The target is the putative tautomerase YusQ, and the sequence used here may be just one domain of it. The site is a largely helical surface with some flanking loops, and our binder is a nanobody of 124 residues. Every structure and binding outcome we discuss comes from a model, and none has been measured.

Target sequence: MPLVRIDLARGKTEHYRQTVGDVVYEAMIATLNVPADDRFQIIAEHSPNDFIVDQNYLGIKRTDDVIVIQVTLNAGRSVDLKRAFYKAVADGLHQRLDLRREDVFINLVETAKENWSFGNGEAQYA

Starting nanobody: EVQLVESGGGLVQPGGSLRLSCAASGRTFSNVSMGWYRQAPGKGRELVAGISGWRDRTGYADSVKGRFTISRDNAKNTLYLQMNSLRPEDTAVYYCAFEELVYRGGEYVWYDYWGQGTLVTVSS

Modelled complex:
Amino acid sequence: MPLVRIDLARGKTEHYRQTVGDVVYEAMIATLNVPADDRFQIIAEHSPNDFIVDQNYLGIKRTDDVIVIQVTLNAGRSVDLKRAFYKAVADGLHQRLDLRREDVFINLVETAKENWSFGNGEAQYA
Amino acid sequence: EVQLVESGGGLVQPGGSLRLSCAASGRTFSNVSMGWYRQAPGKGRELVAGISGWRDRTGYADSVKGRFTISRDNAKNTLYLQMNSLRPEDTAVYYCAFEELVYRGGEYVWYDYWGQGTLVTVSS
Repeated sequence: MPLVRIDLARGKTEHYRQTVGDVVYEAMIATLNVPADDRFQIIAEHSPNDFIVDQNYLGIKRTDDVIVIQVTLNAGRSVDLKRAFYKAVADGLHQRLDLRREDVFINLVETAKENWSFGNGEAQYA
Repeated sequence: EVQLVESGGGLVQPGGSLRLSCAASGRTFSNVSMGWYRQAPGKGRELVAGISGWRDRTGYADSVKGRFTISRDNAKNTLYLQMNSLRPEDTAVYYCAFEELVYRGGEYVWYDYWGQGTLVTVSS
């Protein structure tokens, strides 16, 4: 079960933000072997003073339309699956929203099963 | 073999209502995100309403929010757009569409599928 954080600048429509969430969800199912119907997403909008993303890091030119996507998931996926995920998200957001691929920033955070508590103060995966 | 066929368009007076249908065939659409798009003369195609493959969560363009309702019947593989309080600026060809991620030739590729469209004209 992945937990997703999506951070972007204020000013986009509700449908825009929902589309970002849908693309990430569909890409996780297709490329990372995530079961269908497992969906936990936090989508947050930020004022310009609270959303600072380097516009040139590694020579990749970013704009104020940059979207930062962080996915926390259990370890065990191959690098090839992760690459497929990065590409699927960037391509999907470009195709649906005309977002530049340079403006898609993704970080995967792998964790162990015992690092989850879904409620009740219990470790359901441990 | 995937086909999308829109119907229900026509001429309607301002303030009137229409219900568009999109009959889908060639596969099951229960987990597929779908949408209604429109294209007015001389303008680009714009999204009007979407329905998520995840629990049918819906979203709308600001210009139609509160007036239009998207829904679907998974048993009939049919997507609907209920359009109320129609205005002349809603005049357009309306299309249903979806996109899916498909593994092909060693990579994942997004494919999009479109219907032929149905004309809605709002005029007195």

Numbering runs sequentially along each chain, without an antibody scheme. At the outset, the binder's CDR1 and CDR2 meet target residues such as Q18, D22, Y25 and E26, while CDR3 reaches from the target's A30 and T31 across to A88 and R96. Swaps are always in the binder, and each trial modifies the running best and is judged against it.

## Trial 1: two CDR3 sites

We begin with L101->Q + D112->S. The leucine rests on the target's A30 and A88, and the aspartate grazes its Q95. The result is a large predicted loss, and the model cannot place the binder with confidence. Plausibly, a polar amide is a poor partner for two alanine methyl groups.

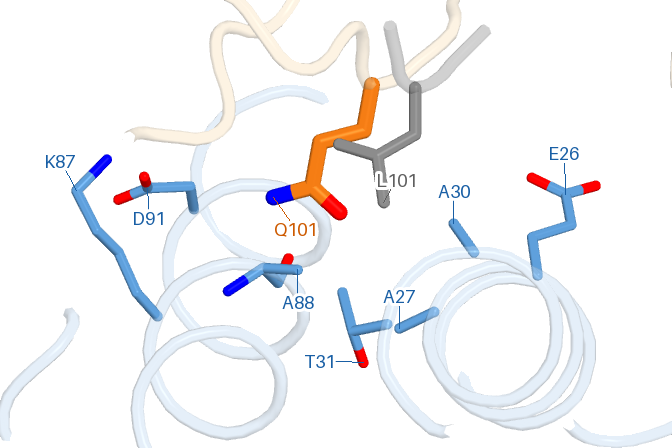
L101->Q laid onto the earlier pose near target A30 and A88, with the old side chain gray, the new one orange and target residues blue. In every panel, a dashed line is a polar contact in that particular model; only those that persist from model to model count as bonds in the text.

## Trial 2: prolines

Next is G50->P + E107->P, where CDR2's glycine brushes target H15 and CDR3's glutamate brushes target K87. The pair is predicted to be damaging. No reliable pose emerges; proline restricts the backbone and might distort either loop.

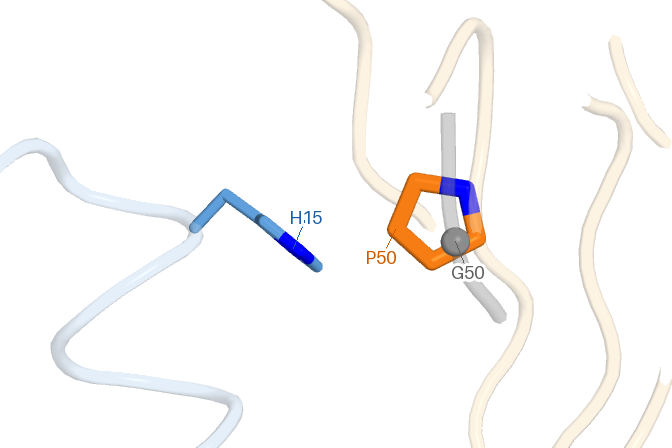
G50->P beside target H15.

## Trial 3: position 112

Now take D112->S alone, replacing the aspartate at the edge of target Q95. It is predicted to be advantageous and becomes the running best. The serine hydrogen-bonds to Q95, and binder W110 gains contact with target R96, either of which may help. This also points to L101->Q as the trouble in trial 1.

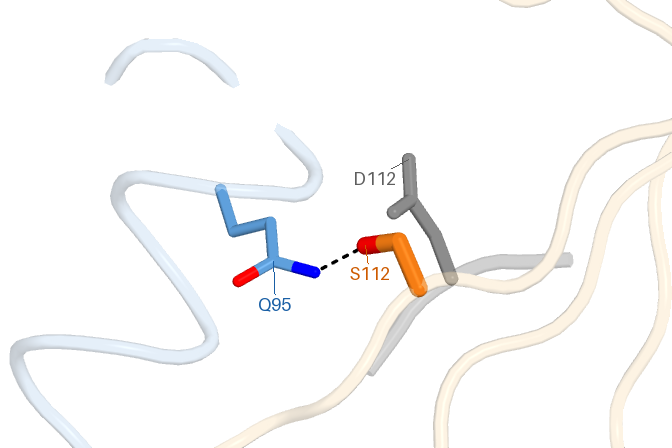
D112->S beside target Q95.

## Trial 4: CDR2 and CDR3

Consider S52->T + T58->H + Y108->L. S52 hydrogen-bonds to target D22, and T58 skims target Q18. Y108 lies against the target's A30, T31 and A84, with a hydrogen bond to the A30 backbone. We get a predicted loss. Threonine touches D22 without the bond, histidine finds no steady partner, and leucine makes only glancing contact, so several small sacrifices may add up.

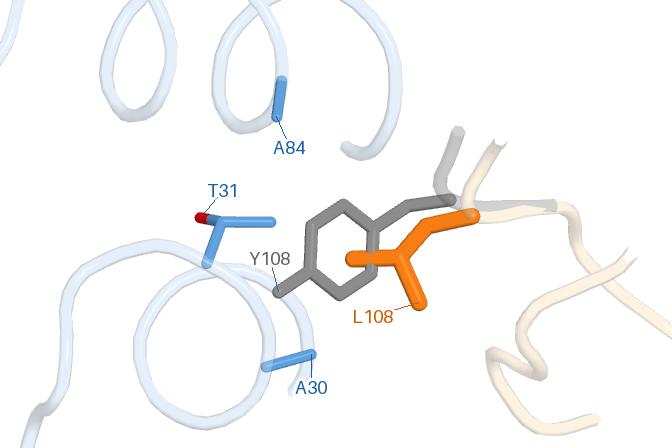
Y108->L near target A30, T31 and A84.

## Trial 5: tyrosines and an isoleucine

Here we have G59->Y + E99->Y + Y108->I. G59 hardly reaches target H15 and Q18, E99 forms a salt bridge with target R96, and Y108 still covers target A30, T31 and A84. A predicted gain makes this the running best.

Y59 spreads over the target's H15, Q18 and D22, hydrogen-bonding to the last. Y99 leans on target Q95 and R96, and I108 nestles among target T31, A84, K87 and A88. Binder Y103 also gains contacts, while S112 loses its bond. Broader packing probably outweighs the lost polar interactions, though no single swap can claim the credit.

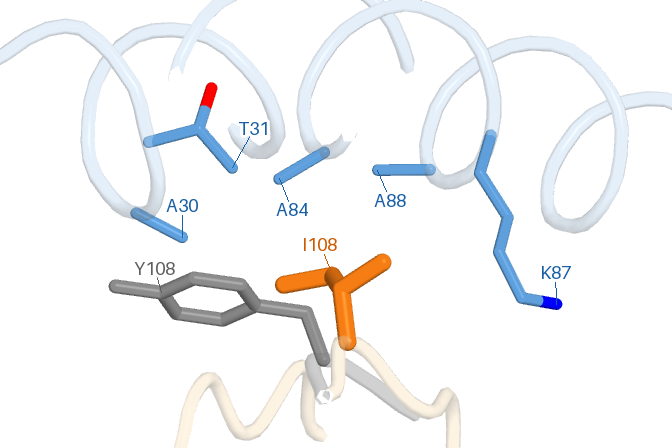
Y108->I among target T31, A84, K87 and A88.

## Trial 6: smaller side chains

In Y99->G + L101->T, we replace the ring against target Q95 and R96 and the leucine over target A27, A30 and A88. This is predicted to be severely damaging, leaving no trustworthy pose. Both swaps remove bulk, which likely hollows out the CDR3 contact surface.

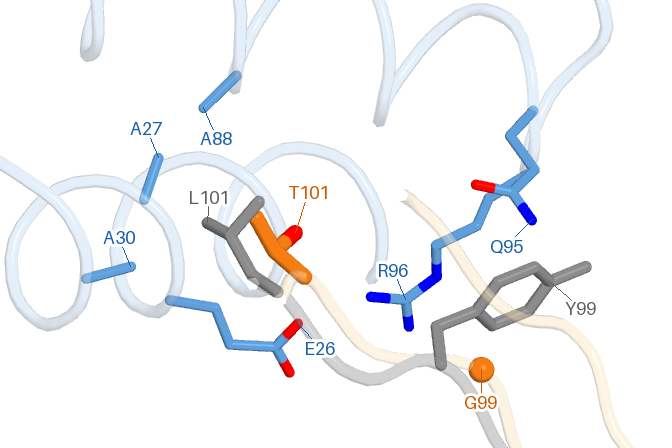
L101->T and Y99->G near target A27, A30, A88, Q95 and R96.

## Trial 7: across the loops

We turn to S33->Y + R57->Q + W110->Y. In CDR1, S33 hydrogen-bonds to target E26, while CDR2's R57 grazes target Q18. W110 contacts the target's E26, D91, G92 and R96 and bonds to its A88 backbone. The predicted loss is large.

Y33 reaches target R96, and Q57 stays marginal. Y110 bonds to target E26 and Q95 but no longer to A88, and binder W54 and R55 let go of target D37. The new bonds may not make up for those losses.

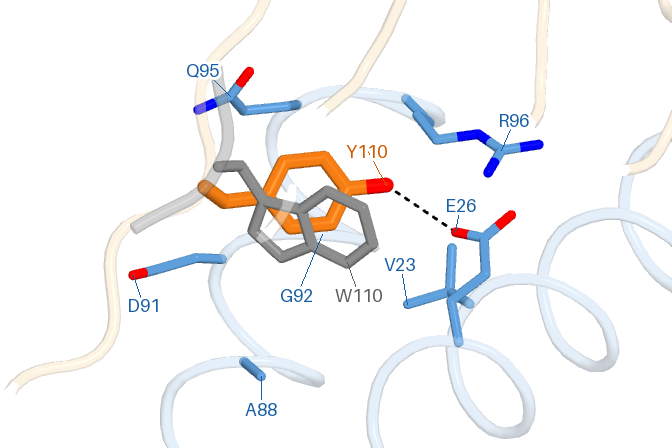
W110->Y near target E26, A88, D91, G92, Q95 and R96.

## Trial 8: position 59

What about Y59->G, which removes the ring lying across target H15, Q18 and D22? It is predicted to be tolerated, with no real change, and the running best keeps its tyrosine. Glycine only skims H15 and Q18, and the hold on target D37 goes, although binder R57 settles against Q18. Y59 thus looks dispensable, suggesting that trial 5 owed more to its CDR3 swaps.

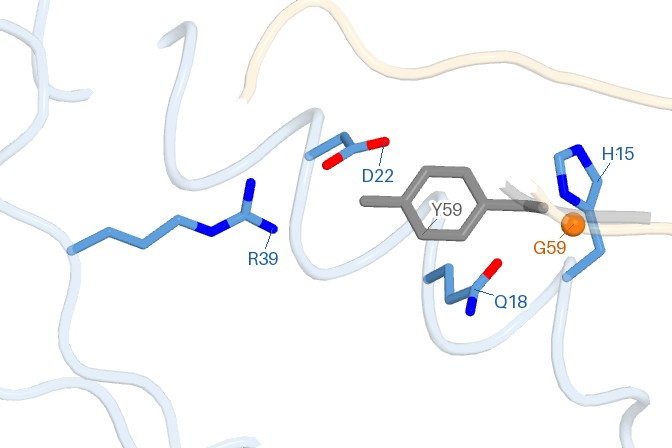
Y59->G near target H15, Q18 and D22.

## Trial 9: arginine and leucine

Y59->R + I108->L changes the same tyrosine, plus the isoleucine among target T31, A84, K87 and A88. The combination is predicted to be damaging. R59 makes a salt bridge with target D22, but L108 contacts only target A30, and binder S52 loses its bond to D22. Leucine branches farther from the backbone than isoleucine and may fit this patch less well.

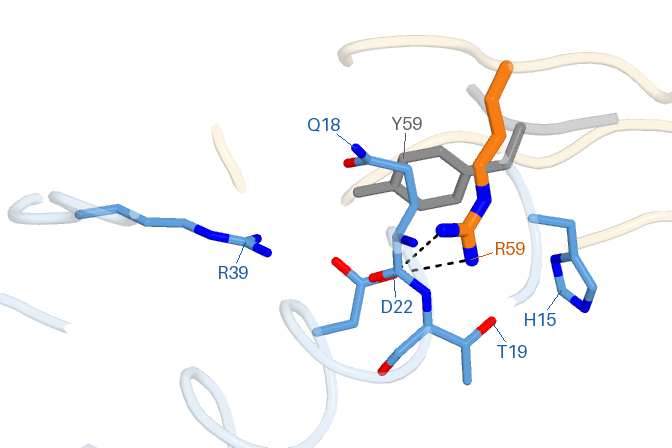
Y59->R near target H15, Q18 and D22.

## Trial 10: two tryptophans

With L101->W + Y103->W, we enlarge the residue over target A27, A30 and A88 and its CDR3 neighbor on target T31, L81 and A84. A heavy predicted loss follows. Both new rings make contacts and hydrogen-bond to the target's backbone, but W101 bonds to A88 while binder W110 loses its own bond there, along with its contact with target E26. Crowding is a reasonable guess.

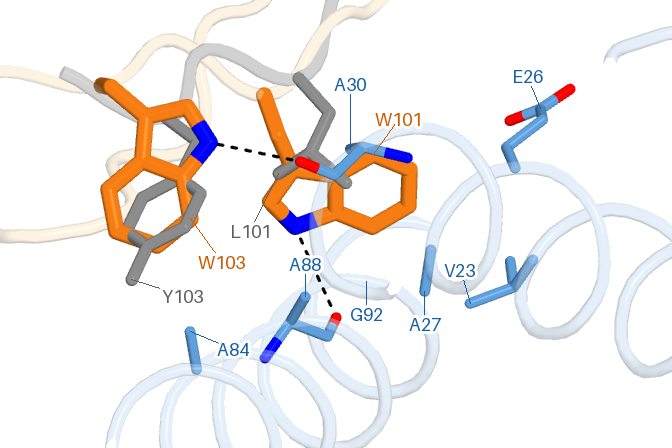
L101->W and Y103->W near target E26, A30, A84 and A88.

## Trial 11: aliphatic replacements

Next comes S52->A + Y103->L + I108->L. These positions supply the bond to target D22, the ring on target T31, L81 and A84, and the packing around target K87 and A88. The model predicts a loss. Alanine cannot form that bond, L103 has no lasting contact, and L108 again meets only target A30. Evidently, being hydrophobic is not enough without the shape to reach the surface.

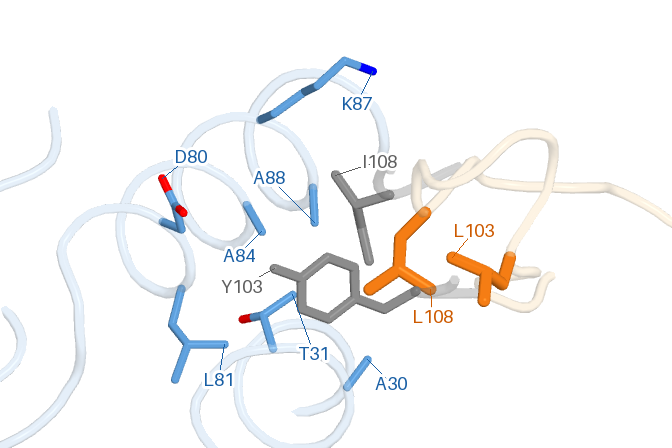
I108->L and Y103->L near target A30, T31, L81, A84, K87 and A88.

## Trial 12: CDR1 and CDR3

S33->W + Y111->L replaces the serine bonded to target E26 and a tyrosine with no steady target contact. This is predicted to be advantageous, and we carry both swaps forward.

W33 spans the target's D22 and R96, while L111 stays off the interface. Binder E107 gains a salt bridge to target K87 and I108 a backbone hydrogen bond to it, as Y103 loosens. The broad indole bridging two helices is an appealing explanation, but L111 could act indirectly.

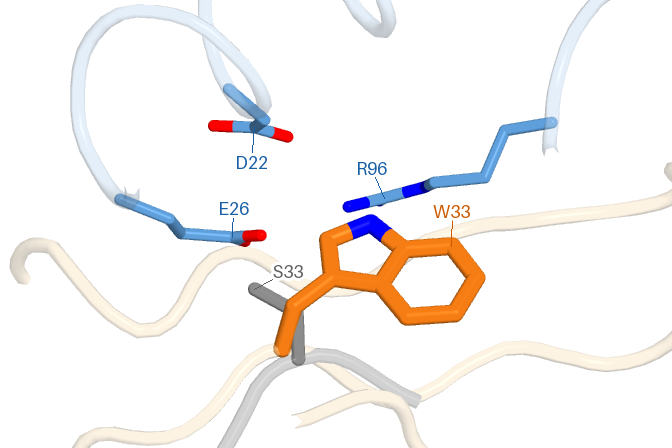
S33->W near target D22, E26 and R96.

## Trial 13: phenylalanine and proline

In Y99->F + V109->P, the tyrosine rests on target Q95 and R96, and the valine just brushes target K87. The outcome is a predicted loss. F99 keeps both partners and P109 has none, while binder E107 leaves K87 and L101 leaves target A27. Proline may reshape CDR3, though the missing hydroxyl could matter too.

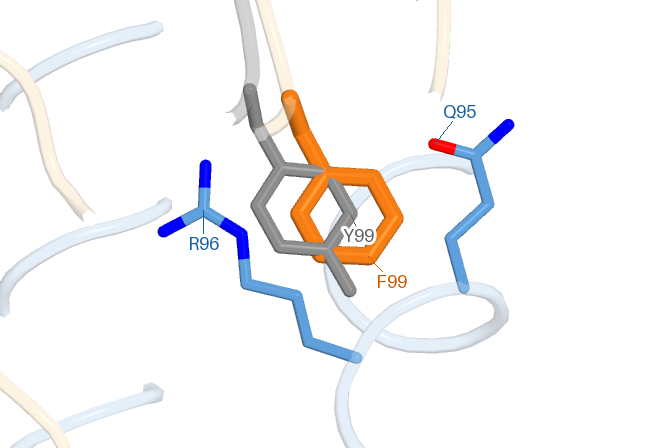
Y99->F beside target Q95 and R96.

## Trial 14: along CDR3

Now consider L101->I + Y103->F + E107->I. L101 covers target A27, A30 and A88, Y103 lightly touches the patch around target L81, and E107 pairs with target K87. Together they are predicted to be strongly damaging. F103 sits more firmly, but I101 misses A27 and I107 has no steady partner. The lost salt bridge and poorer fit at 101 may both contribute.

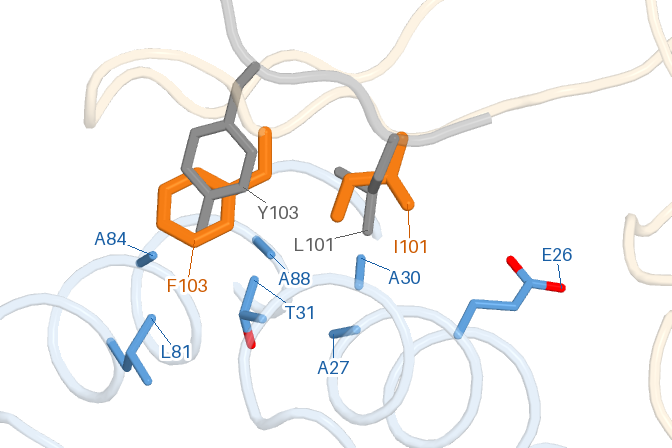
L101->I and Y103->F near target A27, A30, T31, L81, A84 and A88.

## Trial 15: shifting charge

Take N31->G + R104->E + S112->D. The first two have no steady target contact, and S112 is again bonded to target Q95. The set is predicted to be tolerated, so the running best stands. G31 and E104 remain off the interface, and D112 merely grazes Q95. Serine's earlier advantage may depend on its surroundings, or be offset here by the other swaps.

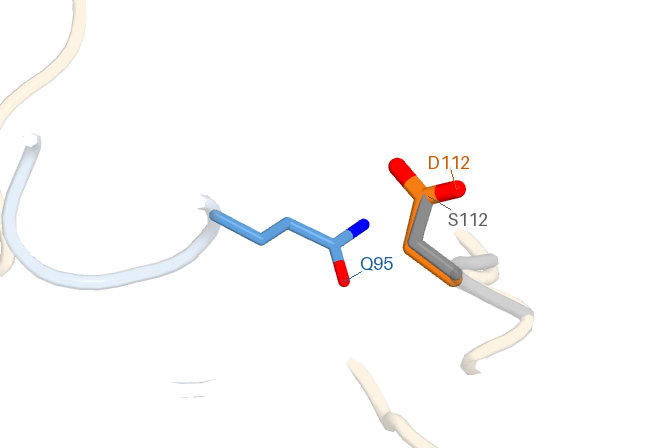
S112->D beside target Q95.

## Trial 16: acid, ring and base

In S52->E + Y59->F + Y99->R, S52 bonds to target D22 and R39, Y59 also bonds to D22, and Y99 lies on target Q95 and R96. We see a large predicted loss, with no dependable pose. Like charges could be responsible, since glutamate would sit near D22 and arginine near R96.

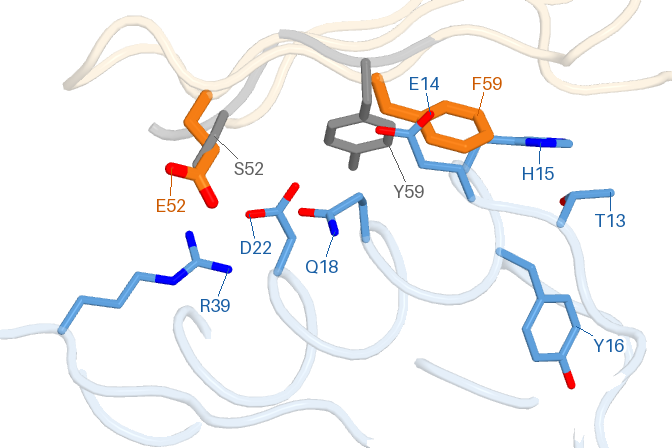
Y59->F and S52->E laid onto the earlier pose near target H15, Q18, D22 and R39.

## Trial 17: histidine and leucine

S52->H + I108->L changes the serine bonded to target D22 and R39 and the isoleucine among target T31, A84, K87 and A88. This is predicted to be very damaging. H52 bonds to target E26 instead, binder W33 loses target D22 and R96, and L108 makes only faint contact. The bulkier histidine may displace W33 while leucine loosens CDR3.

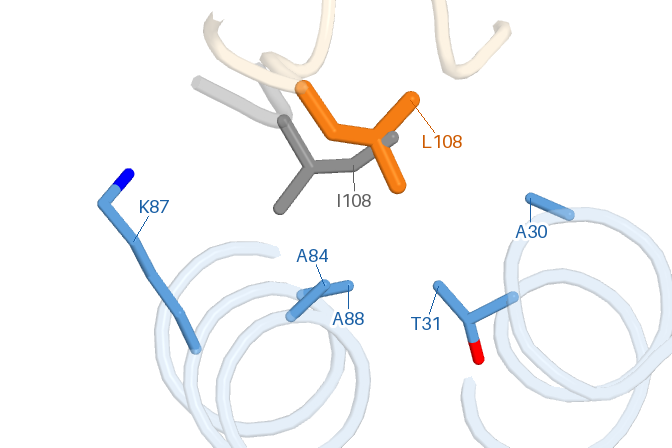
I108->L near target A30, T31, A84, K87 and A88.

## What the target asks of a binder

The overall best comes from trial 12. It carries S33->W + G59->Y + E99->Y + Y108->I + Y111->L + D112->S, a large predicted gain over the start, with a confidently modelled interface.

Final nanobody: EVQLVESGGGLVQPGGSLRLSCAASGRTFSNVWMGWYRQAPGKGRELVAGISGWRDRTYYADSVKGRFTISRDNAKNTLYLQMNSLRPEDTAVYYCAFYELVYRGGEIVWLSYWGQGTLVTVSS

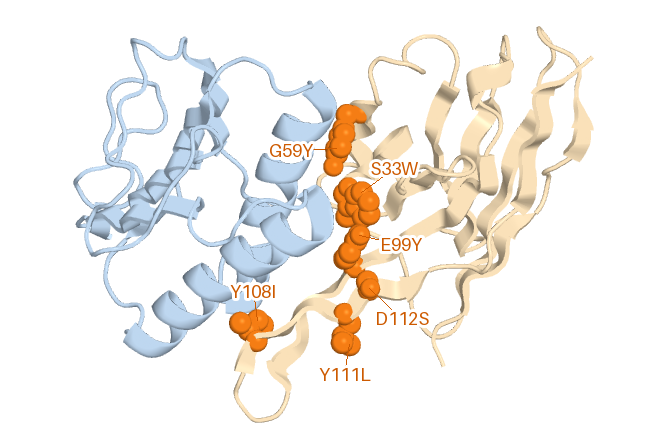
The final complex, with the target pale blue, the binder pale orange and side chains that differ from the start as orange spheres.

The predictions favor closely fitted hydrophobic side chains on the target's alanine-rich patch: binder L101 over A27, A30 and A88, and I108 beside T31, A84 and K87. They favor aromatics around the target's D91, G92, Q95 and R96, supplied by W110, Y99 and W33. On the polar side, they favor a small hydroxyl at binder 52 for target D22 and R39, and an acid at 107 for target K87. Binder W54 and R55 hold target D37 but are never varied, while positions 59 and 112 appear more forgiving.

Most swaps come in groups, so individual verdicts remain inferences. Still, the predictions favor avoiding replacements at 52 and 101, leucine at 108, prolines in these loops, and like charges facing target D22 or R96.